# Nanobody substitutions against proteinase inhibitor I78

The target was proteinase inhibitor I78 from Pseudogymnoascus.

Target sequence: MPLVAPQISGDVVPQTQDWTNRLMGKTIGDENSVTTFAMSDLPENTRIIPEGQPAALDFQENRLNVHLGKDGTVRQVTQG

Starting nanobody, numbered sequentially rather than by an antibody scheme: QVQLQESGGGLVQAGGSLRLSCAASGYTGPPYITAWYRQAPGKEREFVAAIQLGGQIDYADSVKGRFTISRDNAKNTVYLQMNSLKPEDTAVYYCAAWILRDDRLRQYWGQGTQVTVSS

All structures and binding effects were computed rather than measured, and could be mistaken.

## D103G

Binder Asp103, in CDR3, lay close to another negative charge, Asp30 in a target loop. Seemingly, the mutant's predicted affinity was higher than that of the starting nanobody. Gly103 formed a backbone-to-backbone hydrogen bond with Asp30. Removing the carboxylate probably relieved repulsion and let the chains approach. This mutant became the parent sequence.

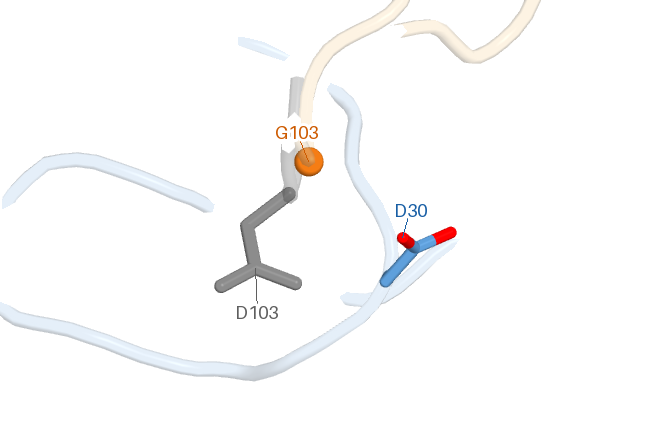
D103G beside target Asp30, with the old side chain in gray, the new residue in orange and the target in blue. Throughout, dashed lines are the polar contacts of just the one model drawn; the text follows the consensus of the predictions, so the two can differ.

## L100F and G103T

In CDR3, Leu100 rested against target Gly29, and Gly103 bonded to the backbone of target Asp30. The thing to know about this pair is that it weakened the predicted interaction. The mutant could not be placed reliably on the target, so no contacts explained the loss, and the parent sequence was kept.

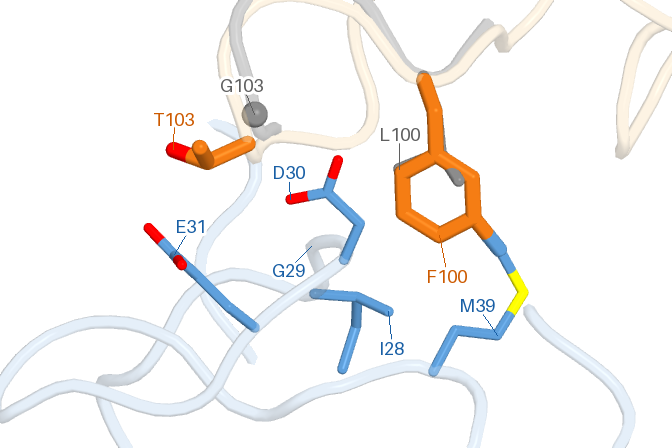
L100F and G103T with target Ile28 through Glu31 and Met39.

## G103M

Methionine replaced binder Gly103, the backbone partner of target Asp30. Here was the deal with this mutant: it was predicted to bind worse than the parent sequence. Met103 leaned on target Glu31, but the hydrogen bond was gone. The new packing apparently did not repay that loss, and glycine stayed.

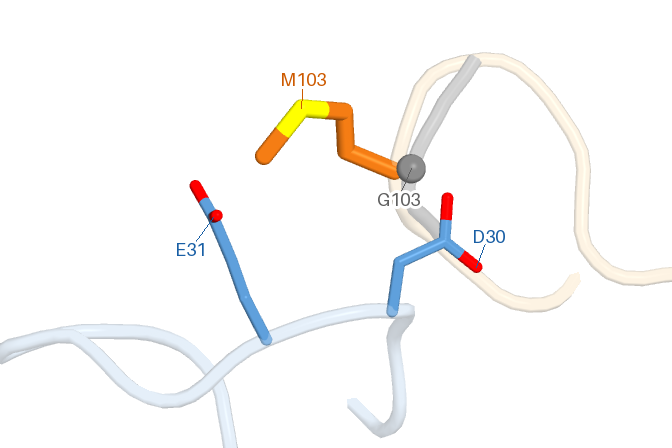
G103M with target Asp30 and Glu31.

## I33F

Ile33, in CDR1, packed against the target's strand residue Ile48 and loop residue Pro50. When I33F was assessed, the modelled binder underperformed the parent sequence. Phe33 kept Pro50 but lost Ile48, suggesting that a rigid ring fitted this hydrophobic patch less well than a compact, branched side chain.

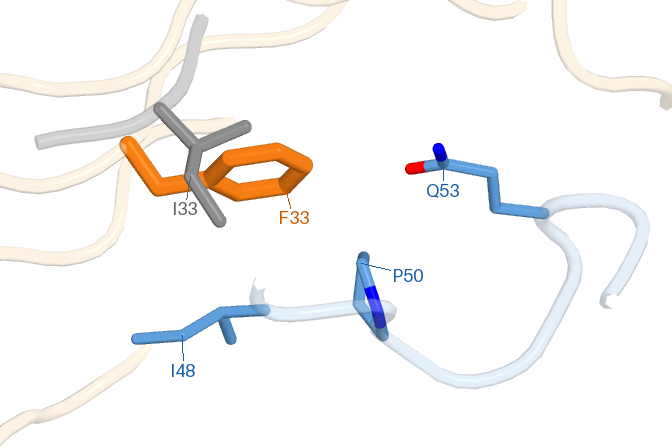
I33F with target Ile48, Pro50 and Gln53.

## L105R

Leu105, in CDR3, shared a backbone hydrogen bond with target Ile28 and nestled against target Ile28, Met39 and Ile48. With L105R, the binder's predicted hold loosened greatly. No dependable bound arrangement emerged. A likely cause was the cost of putting a long, charged side chain among nonpolar residues.

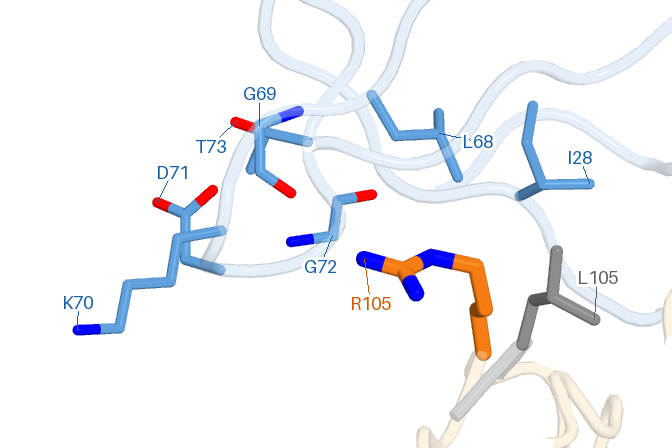
L105R laid onto the earlier design's pose, with target Ile28 and Leu68 through Thr73.

## I33L and R104Y

Binder Ile33 contacted target Ile48 and Pro50, while Arg104 in CDR3 only grazed target Thr27, Ile28, Gly29 and Thr36. With this pair logged, predicted affinity had worsened. Tyr104 gained packing against Thr36, but Leu33, like phenylalanine, touched only Pro50. Losing Ile48 may again have mattered, although neither substitution was tested alone.

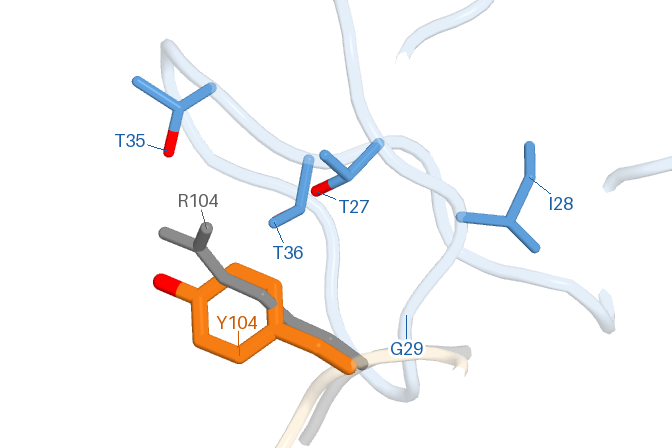
R104Y with target Thr27, Ile28, Gly29, Thr35 and Thr36.

## D58Y, L100Y and R104I

Binder Asp58, in CDR2, formed a salt bridge with target Arg47. Leu100 touched target Gly29, and Arg104 skimmed the surface nearby. The mutant's computed affinity appeared lower than that of the parent sequence.

Tyr58 hydrogen-bonded to Arg47 and met target Gln53. Tyr100 covered target Gly29, Asp30 and Met39 and hydrogen-bonded to Asp30, while Ile104 remained marginal. Binder Tyr37 and Phe47 also picked up target Glu51 and Gly52, respectively. However, the salt bridge disappeared, as did the contacts of binder Gln56 with target Arg47 and Arg63. These losses may have outweighed the gains.

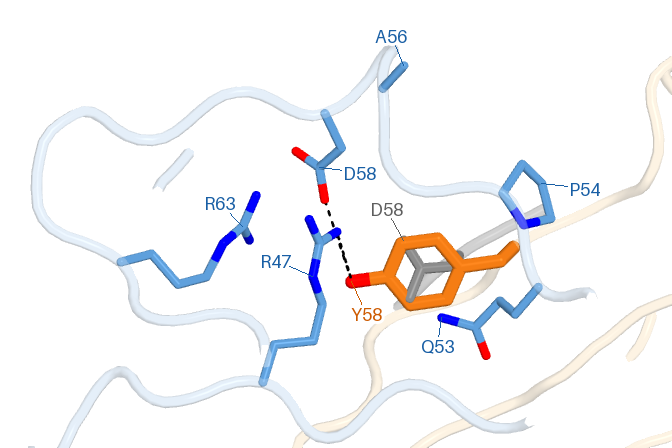
D58Y with target residues including Arg47, Gln53, Pro54 and Arg63.

## Q56S, I57T and G103S

In CDR2, Gln56 lay against target Arg47 and hydrogen-bonded to target Arg63, whereas Ile57 had no lasting contact. Gly103 held the backbone of target Asp30. The main point was that these substitutions weakened the modelled interaction. Neither Ser56 nor Thr57 engaged the target steadily, and Ser103 traded the backbone pairing for a different hydrogen bond to Asp30. Either site could have been responsible. The parent sequence still carried only D103G.

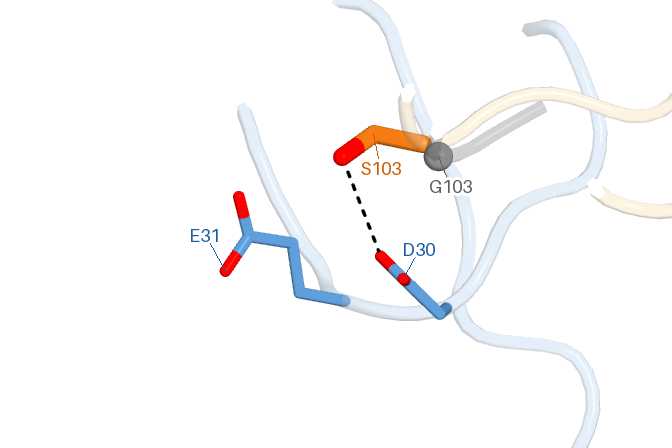
G103S with target Asp30 and Glu31.

## L100M and R104L

Binder Leu100 packed against target Gly29, and Arg104 brushed target Thr27 through Gly29 and Thr36. The upshot for this mutant was that it was predicted to bind better, and it became the parent sequence.

Met100 reached target Gly29, Asp30 and the helix residue Met39. Leu104 stayed peripheral, and binder Tyr32 gained a hydrogen bond to the backbone of target Thr46. Flexible methionine plausibly followed the surface more closely, but its share could not be separated from that of R104L.

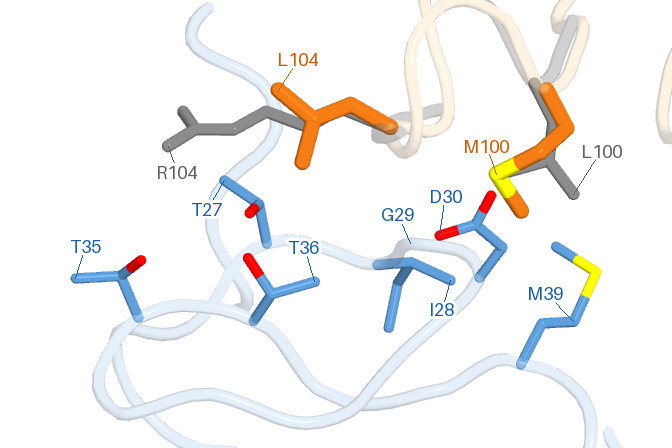
L100M and R104L with target Thr27 through Asp30, Thr35, Thr36 and Met39.

## G103E

Glutamate replaced binder Gly103, which still paired with the backbone of target Asp30. On assessment, the mutant was predicted to underperform the parent sequence. Glu103 kept that bond and added packing against Asp30, but brought two negative charges together. Repulsion probably outweighed the extra contact.

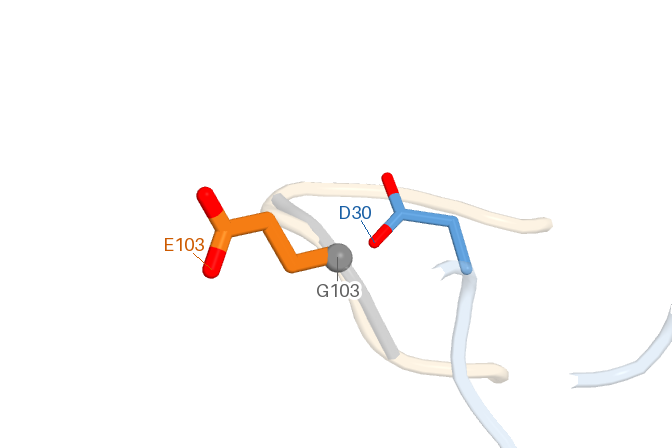
G103E with target Asp30.

## Y32H, I33V and L53R

In CDR1, Tyr32 touched target Met39 and Ile48 and bonded to the Thr46 backbone, while Ile33 sat on target Ile48 and Pro50. Leu53, in CDR2, had no stable partner. With these substitutions, the binder's predicted hold tightened, and all three were carried forward.

His32 retained only Met39, Val33 kept both Ile48 and Pro50, and Arg53 made no steady contact. Elsewhere, binder Tyr37 bonded to the backbone of target Glu51, binder Gln52 packed against target Arg47, and binder Asp58 bonded to target Gln53. Smaller CDR1 side chains may have let the neighbouring surface settle closer, though no substitution was isolated.

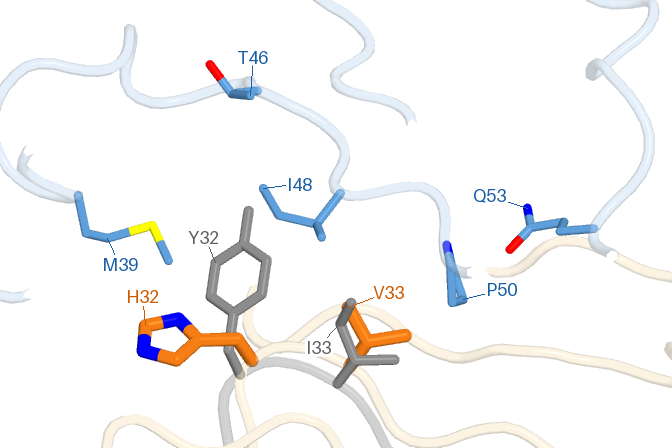
I33V and Y32H with target Met39, Thr46, Ile48, Pro50 and Gln53.

## Q56S, I57T and Q107S

Binder Gln56 hydrogen-bonded to target Arg63, Ile57 lacked a regular partner, and Gln107 in CDR3 just reached target Lys70. With this mutant logged, predicted affinity had improved, making it the parent sequence.

Ser56 only grazed target Arg47 and Arg63, and Thr57 and Ser107 held no consistent contacts. Binder Tyr37 gained packing against target Glu51, but the contacts offered little explanation otherwise. Q56S and I57T had earlier lost alongside G103S, which cast suspicion on G103S, although the parent sequence and Q107S also differed.

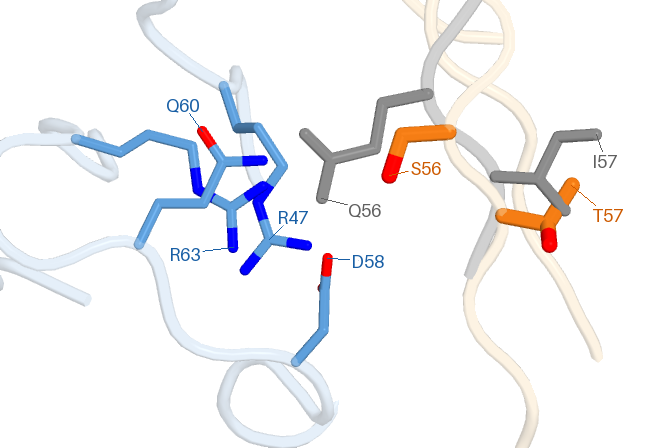
Q56S and I57T with target Arg47, Asp58, Gln60 and Arg63.

## V33A, Y59D and M100G

Binder Val33 covered target Ile48 and Pro50, Tyr59 in CDR2 lightly touched target Leu57, and Met100 spanned target Gly29, Asp30 and Met39. The thing to know about this set is that it severely weakened the predicted interaction. No trustworthy complex was obtained. Trimming two hydrophobic contacts at once probably removed too much packing, and the new charge at 59 may have contributed.

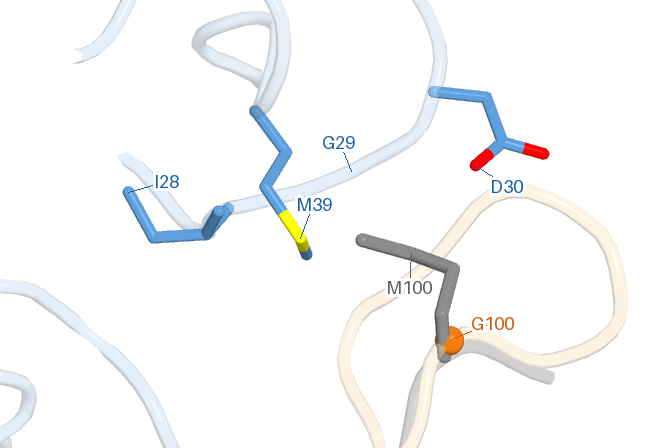
M100G with target Ile28, Gly29, Asp30 and Met39.

## L105Y

Binder Leu105 paired with the backbone of target Ile28 and packed against target Ile28 and Met39. Here was the deal with L105Y: it was predicted to bind far worse than the parent sequence. As with arginine, the binder's placement became uncertain. Both replacements were larger and more polar than leucine, suggesting a snug, nonpolar site.

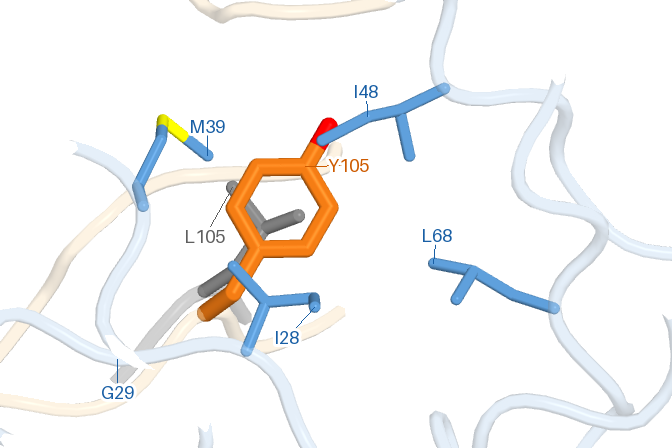
L105Y with target Ile28, Gly29, Met39, Ile48 and Leu68.

## A35D

Ala35, at the end of CDR1, made only glancing contact with target Pro50. Once assessed, the modelled mutant fell far short of the parent sequence. Asp35 scarcely reached target Pro50 and Gln53. Binder Trp98 gained target Leu68 and Gly72, but binder Tyr37 lost its packing and binder Arg45 its salt bridge with target Glu51. Binder Asp58 also lost its bond to Gln53. A poorly solvated charge may have disturbed the fit along this target loop.

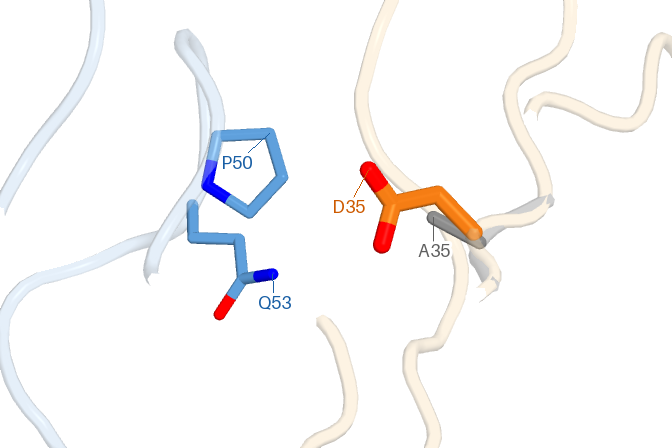
A35D with target Pro50 and Gln53.

## P30I, G54N and R101S

Binder Pro30, Gly54 and Arg101, one in each CDR, had no persistent target contacts. With these substitutions, the predicted hold was essentially unchanged. The replacements did not engage the target either, which probably explained the tolerance. The parent sequence was retained.

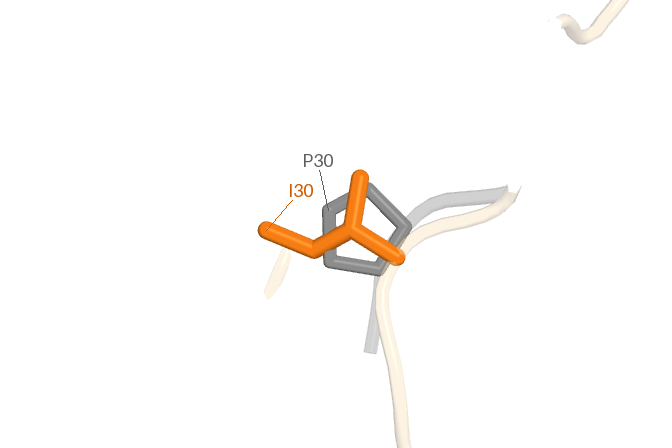
P30I, with no target residue near enough to draw.

## V33I, M100L and G103D

These substitutions restored three starting residues. Binder Val33 had touched target Ile48 and Pro50, Met100 had covered target Gly29, Asp30 and Met39, and Gly103 had bonded to Asp30. Seemingly, the mutant's predicted affinity was far lower than that of the parent sequence.

Ile33 kept both partners, and binder Leu105 gained Ile48, but Leu100 lost Asp30 and binder Tyr37 lost its packing against target Glu51. Asp103 hydrogen-bonded to Asp30 yet reintroduced the like charge. Repulsion was a likely contributor, given the single substitutions at 103.

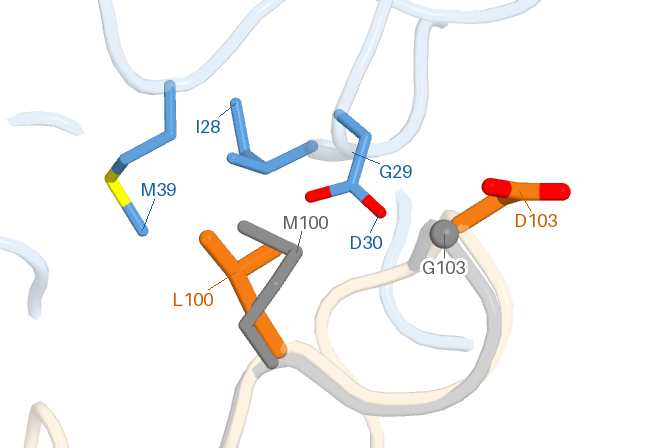
M100L and G103D with target Ile28, Gly29, Asp30 and Met39.

## Y32H, I33V, L53R, Q56S, I57T, L100M, D103G, R104L and Q107S

The best design carried these substitutions and was predicted to bind far better than the start, with moderate confidence in its modelled interface.

Final sequence: QVQLQESGGGLVQAGGSLRLSCAASGYTGPPHVTAWYRQAPGKEREFVAAIQRGGSTDYADSVKGRFTISRDNAKNTVYLQMNSLKPEDTAVYYCAAWIMRDGLLRSYWGQGTQVTVSS

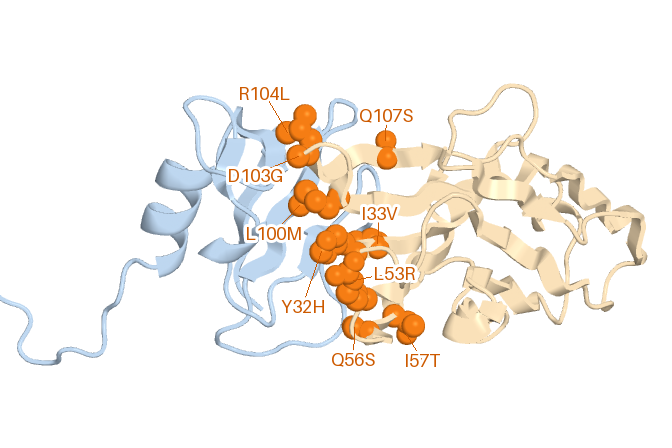
The final complex, with the target in pale blue, the binder in pale orange and side chains differing from the start as orange spheres.

In CDR3, the predictions favored leucine at 105 against target Ile28 and Met39, and glycine at 103 against the backbone of target Asp30. In combined substitutions, they also favored flexible methionine at 100, histidine at 32 beside Met39, and a compact, beta-branched valine at 33 touching both Ile48 and Pro50.

Unchanged binder residues carried the rest of the interface. Aromatic Tyr37, Phe47, Trp98 and Trp109 lined the target loop from Pro50 to Pro54, and polar Gln52 bonded to the backbone of target Ile48. Acidic Asp58 and basic Arg45 formed salt bridges with target Arg47 and Glu51, although they also lay near like charges, the target's Asp58 and Lys70. Of these binder positions, only 58 was varied, and never alone.

The predictions argued against large polar residues at 105, an acid at 35, phenylalanine at 33, and every tested alternative to glycine at 103. They also cautioned against stripping positions 33 and 100 together.